# A minibinder against a bacterial GIY-YIG nuclease family protein

The target was a GIY-YIG nuclease family protein from bacteria.

Target sequence: MSWYIYIIRCKDNRLYTGITKDLERRVKEHNSGYGCRFTKYRTPVQLVHSEEVISRPEALKRELEIKSLRRVKKLELIG

Starting binder sequence: QSLYDRIKSRPPGFSDEEVEELGGDLYEKAMEMLRNIVKNNAENEDAQFEGEELDELLEKAREYLLLELEERRRARQQ

All structures and binding effects described here were computed, not measured.

1. E63R changed a binder glutamate in helix 4 that lay against target Arg56 and Leu60, forming a salt bridge with the arginine. Against the template (the best design so far, here the starting binder), the mutant lost heavily on predicted affinity. Arg63 still touched Leu60 but put a positive charge beside Arg56, probably turning attraction into repulsion.

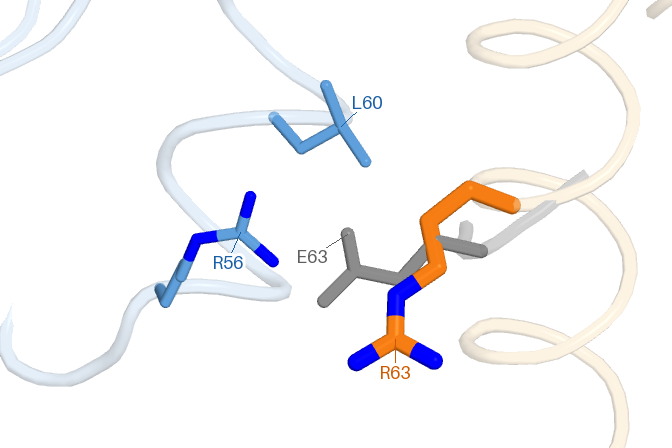
E63R with target Arg56 and Leu60, showing the old side chain in gray, the new in orange and target residues in blue. Throughout, dashed lines are the polar contacts of just the one model drawn; the text follows the consensus of the predictions, so the two can differ.

2. E45W replaced a binder loop glutamate that grazed target Arg14 and Arg71. The substitution reduced predicted affinity. Trp45 found no lasting partner, and although binder Asn40 gained contact with target Leu69, binder Asp46 lost its packing and salt bridge with Arg71. The change may have unsettled that neighboring charge pair.

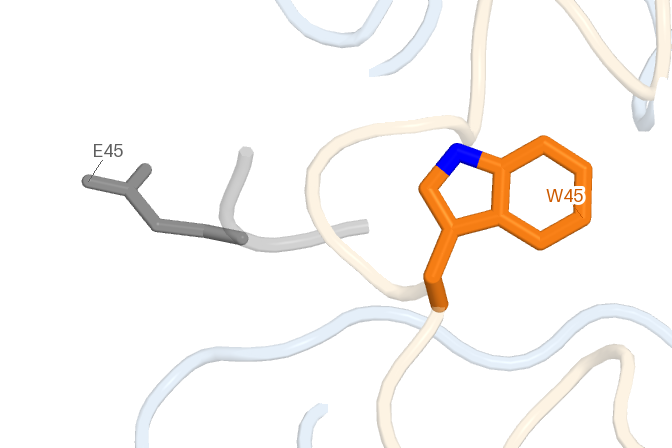
E45W, with the old binder laid onto the new pose and no target residue near enough to draw.

3. K60L changed a binder lysine in helix 4 that rested on target Leu60 and paired with target Glu63. For this binder, the change hindered predicted binding. The leucine touched both residues and also target Leu64, but the salt bridge was gone. Added nonpolar contact apparently could not replace it, even with a new bridge between binder Glu68 and target Lys61.

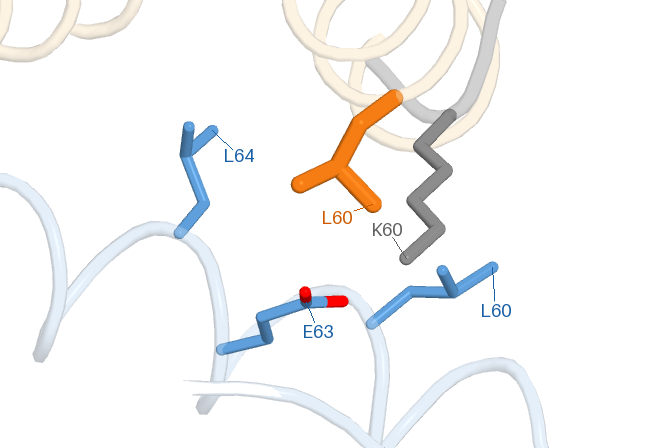
K60L with target Leu60, Glu63 and Leu64.

4. A61E replaced a binder alanine in helix 4 that only brushed target Leu64. Introducing it gave much looser predicted binding. The mutant could not be placed on the target with confidence, so its contacts were unknown. A charge so near a hydrophobic side chain may have been costly to bury.

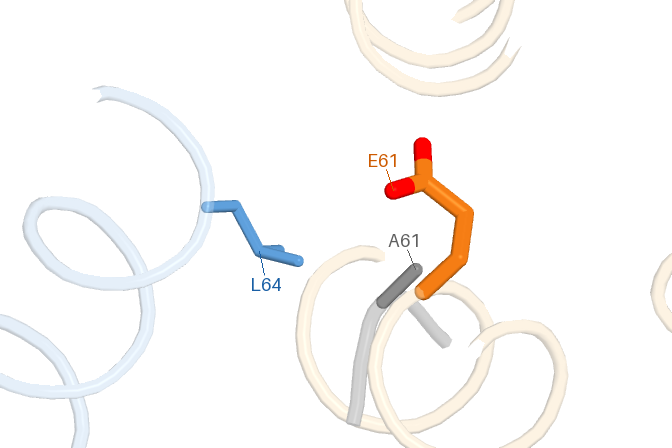
A61E with target Leu64.

5. I37N changed a binder isoleucine in helix 3 that nestled against target Leu64, Lys67 and Ser68. The mutant was predicted to bind far worse. No reliable complex emerged. Asparagine is similar in size but polar, and was probably a poor partner for the leucine and the hydrocarbon stem of the lysine.

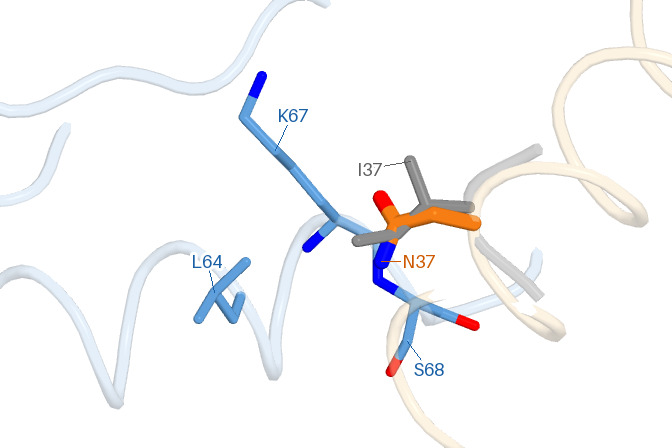
I37N with target Leu64, Lys67 and Ser68.

6. L57G removed a binder side chain in helix 4 that lightly touched target Leu64 and Lys67. It yielded a far looser binder in the prediction, with no dependable bound arrangement. Glycine leaves a cavity and favors helices poorly, so the change may have undermined the binder's own fold.

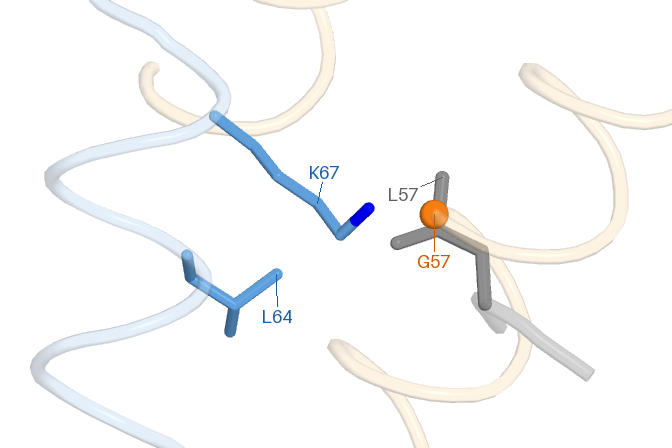
L57G with target Leu64 and Lys67.

7. E53D shortened a binder glutamate in helix 4 that lay against target Arg37 and hydrogen-bonded to its backbone. The mutant roughly tied with the template on predicted affinity and was not kept. Asp53 only skimmed Arg37, suggesting that the hydrogen bond was dispensable, at least while a negative charge remained nearby.

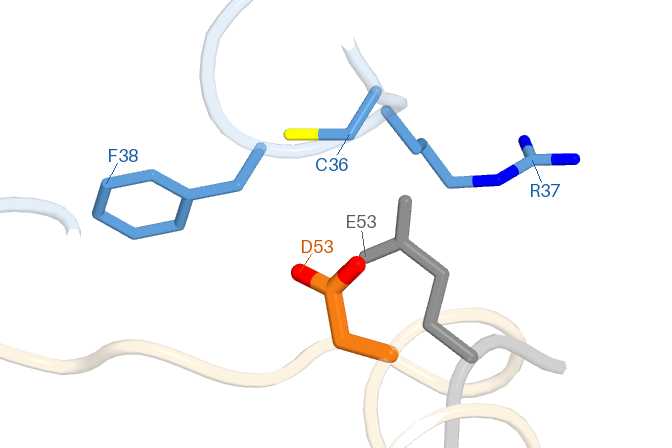
E53D with target Cys36, Arg37 and Phe38.

8. A61Y put an aromatic ring in place of the binder alanine at the edge of target Leu64. The substitution reduced predicted affinity. Tyr61 made equally marginal contact, while binder Glu45 gained contacts with target Arg71 and binder Glu63 lost its packing against target Arg56. Together with A61E, this suggested that a small side chain suited the position.

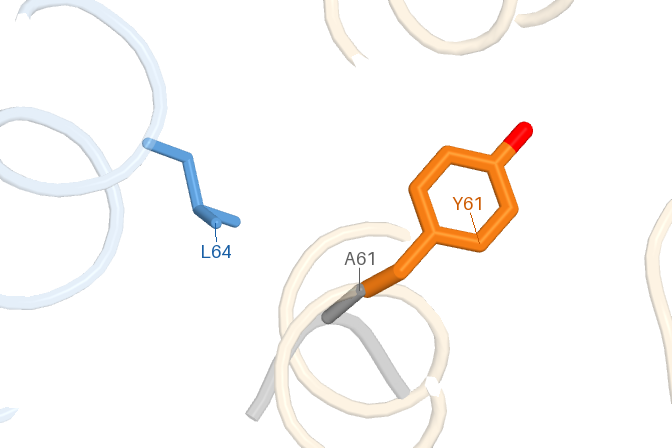
A61Y with target Leu64.

9. L34E replaced a binder leucine in helix 3 that made glancing contact with target Leu64. The change severely hindered predicted binding, and the binder's placement became uncertain. With so little direct contact to lose, the leucine probably mattered for hydrophobic packing within the binder.

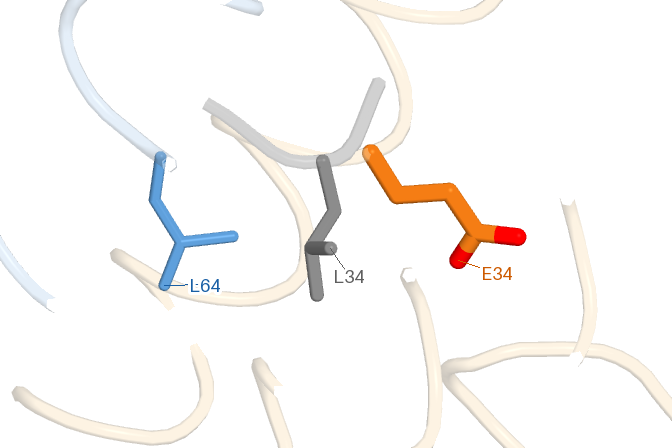
L34E with target Leu64.

10. A30I enlarged a binder alanine in helix 3 that had no persistent target contact. Introducing it gave tighter predicted binding, and the mutant became the template. Ile30 made no lasting contact either, but binder Ala61 now settled against target Leu64, while binder Tyr64 shifted from that leucine to target Leu60. The effect seemed indirect, perhaps an adjustment in how the binder's helices fitted together.

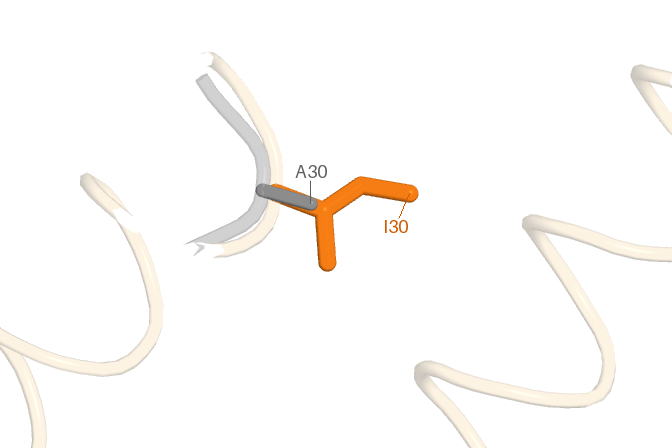
A30I, with no target residue near enough to draw.

11. A47P changed a binder loop alanine that, in the new template, had no stable contact with the target. The mutant was predicted to bind worse. Pro47 reached target Arg14, and binder Ile30 took over from binder Ala61 against target Leu64. Proline restricts the backbone and may have held the loop in a less suitable shape.

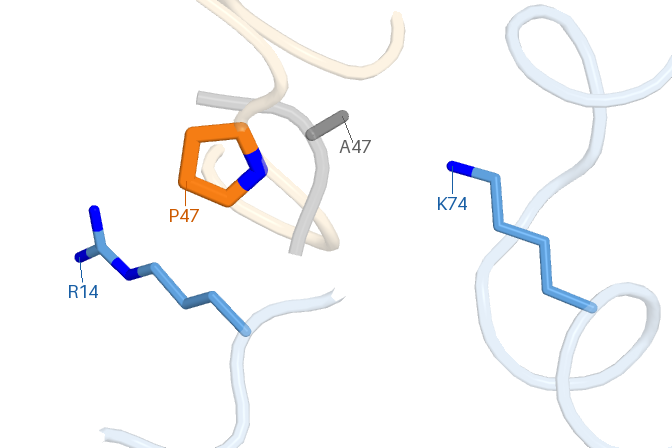
A47P with target Arg14 and Lys74.

12. E53Y replaced the binder glutamate that now hydrogen-bonded to the backbone of target Phe38. It yielded a binder predicted to be looser. Tyr53 held no steady contact, and binder Met33, Asn40 and Glu63 each lost an interaction. Since aspartate had been tolerated, lost charge or added bulk was a likelier cause than the missing hydrogen bond.

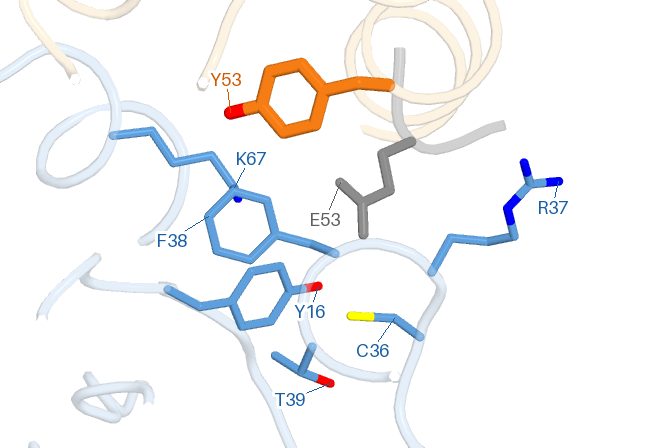
E53Y with target Tyr16, Cys36, Arg37, Phe38, Thr39 and Lys67.

13. D46L changed a binder loop aspartate that touched target Leu15 and formed salt bridges with target Arg71 and Lys74. Against the template, the mutant lost by a wide margin on predicted affinity. Leu46 touched only target Arg14, and both bridges disappeared. The carboxylate had probably anchored the loop to this basic patch, which a hydrocarbon side chain could not do.

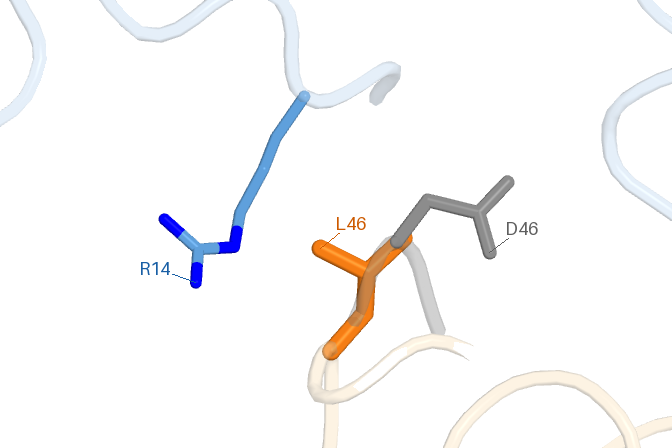
D46L with target Arg14, the old binder laid onto the new pose.

14. E45M replaced the binder loop glutamate, which had no regular partner in this template. The substitution reduced predicted affinity. Met45 also lacked a partner, and binder Ala61 lost contact with target Leu64. Local contacts did not explain the result, although both this change and E45W removed a negative charge near a basic surface.

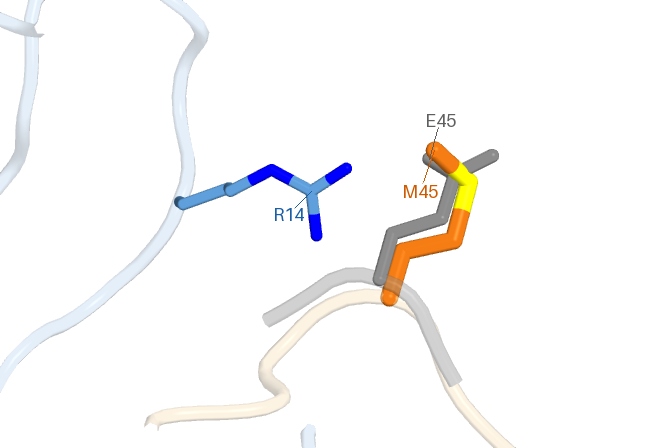
E45M with target Arg14.

15. L67M changed a binder leucine in helix 4 that sat against target Pro57. It was about neutral for predicted binding and was not carried forward. Met67 preserved the contact, and binder Glu45 gained a hydrogen bond to the backbone of target Arg71. Either nonpolar side chain seemed able to cover the proline ring.

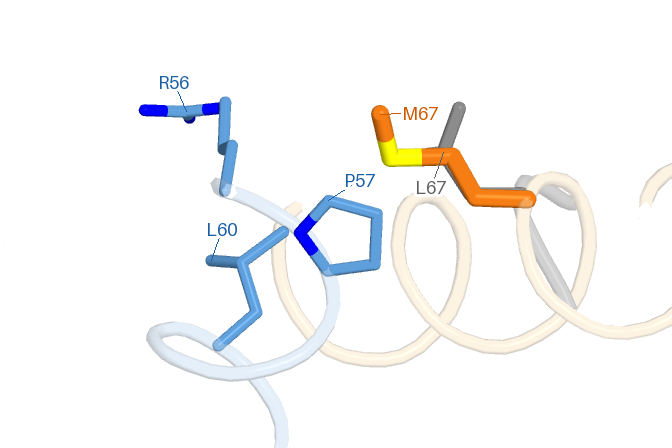
L67M with target Arg56, Pro57 and Leu60.

16. N44Q lengthened a binder loop asparagine with no sustained target contact. Predicted binding held about steady, and the template was retained. Gln44 formed a backbone hydrogen bond with target Arg14, and binder Asp46 gained contacts, but binder Asn40 lost its hydrogen bond to target Leu69. Gains and losses may have cancelled.

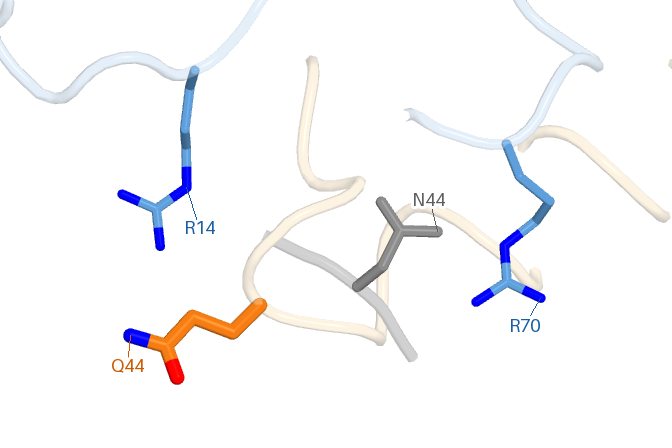
N44Q with target Arg14 and Arg70.

17. L57I exchanged the binder leucine bordering target Leu64 and Lys67 for its isomer. The mutant was predicted to bind better and became the template, now carrying A30I+L57I. Ile57 rested against Lys67, which leucine had only grazed. Moving the branch point probably improved the fit to the lysine's stem while preserving the bulk that glycine had lacked.

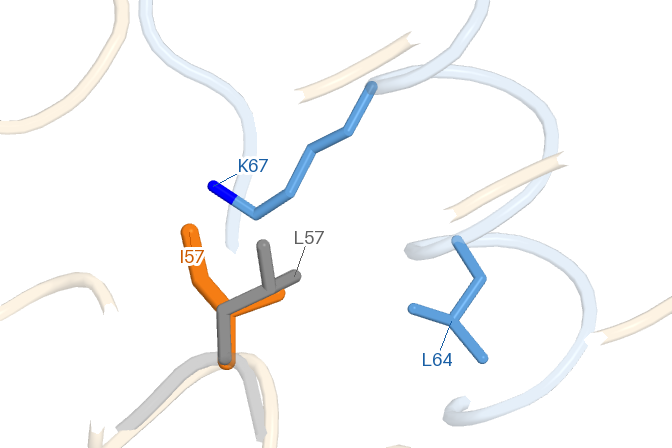
L57I with target Leu64 and Lys67.

18. I37W enlarged the binder isoleucine that now lay against target Lys67 and Ser68. It yielded a far looser binder by prediction. Trp37 kept both contacts, but binder Met33 parted from Ser68, binder Gln48 from Lys67, and binder Glu43 from its salt bridge with target Arg70. Binder Glu56 gained a hydrogen bond to target Tyr16 but approached the like charge of target Glu63. The large ring probably forced its surroundings out of register.

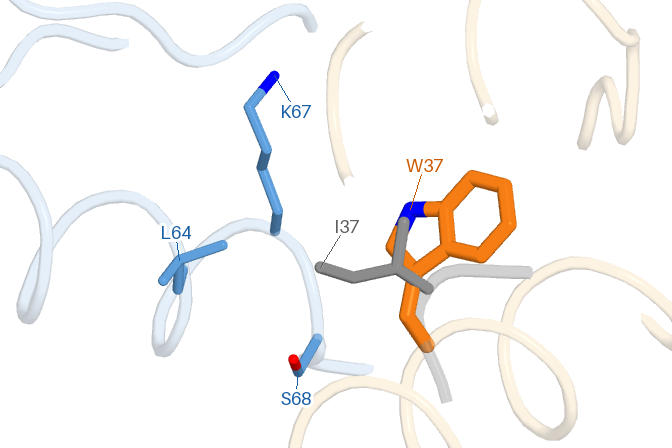
I37W with target Leu64, Lys67 and Ser68.

19. L34K put a positive charge in place of the binder leucine at the fringe of target Leu64. Against the template, the mutant lost heavily on predicted affinity. Lys34 had no consistent target contact, and binder Gln48 came away from target Lys67. The large penalty for either charge suggested that position 34 needed a hydrophobic residue to support the fold.

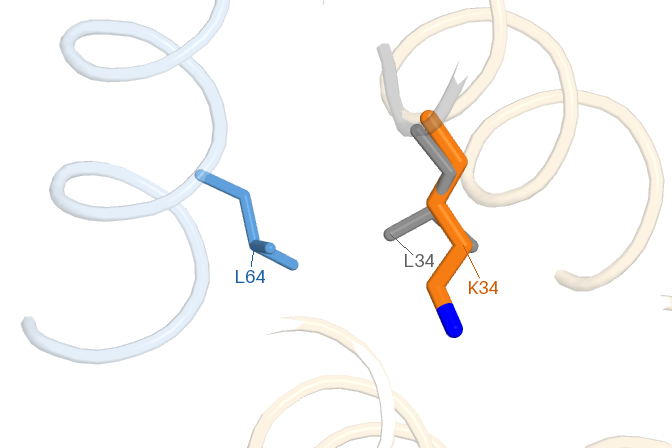
L34K with target Leu64.

The best design was A30I+L57I, which had a confidently modelled interface and was predicted to bind far better than the starting binder.

Final binder sequence: QSLYDRIKSRPPGFSDEEVEELGGDLYEKIMEMLRNIVKNNAENEDAQFEGEELDEILEKAREYLLLELEERRRARQQ

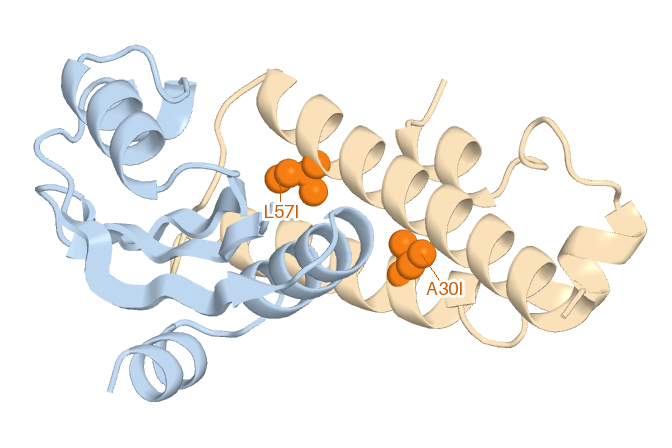
The final complex, with the target pale blue, the binder pale orange and the side chains changed from the start as orange spheres.

The predictions favored a nonpolar center fitted to the target helix bearing Leu64, Lys67 and Ser68. On the binder, this meant isoleucine at 37 and 57 and a small alanine at 61, apparently supported by Ile30 and Leu34, which made little direct contact. Leucine or methionine served at binder position 67. Binder Met33, Asn40 and Tyr64 also lined the interface but were never varied.

Around that center, the predictions favored complementary charges: binder Asp46 for target Arg71 and Lys74, binder Glu63 for target Arg56, and binder Lys60 for target Glu63. They also preferred glutamate at binder position 45 and either acid at 53. The changes to avoid were those that removed or reversed these charges, put charged or polar groups into the center, crowded position 37 or 61 with a ring, or placed glycine at 57 or proline at 47.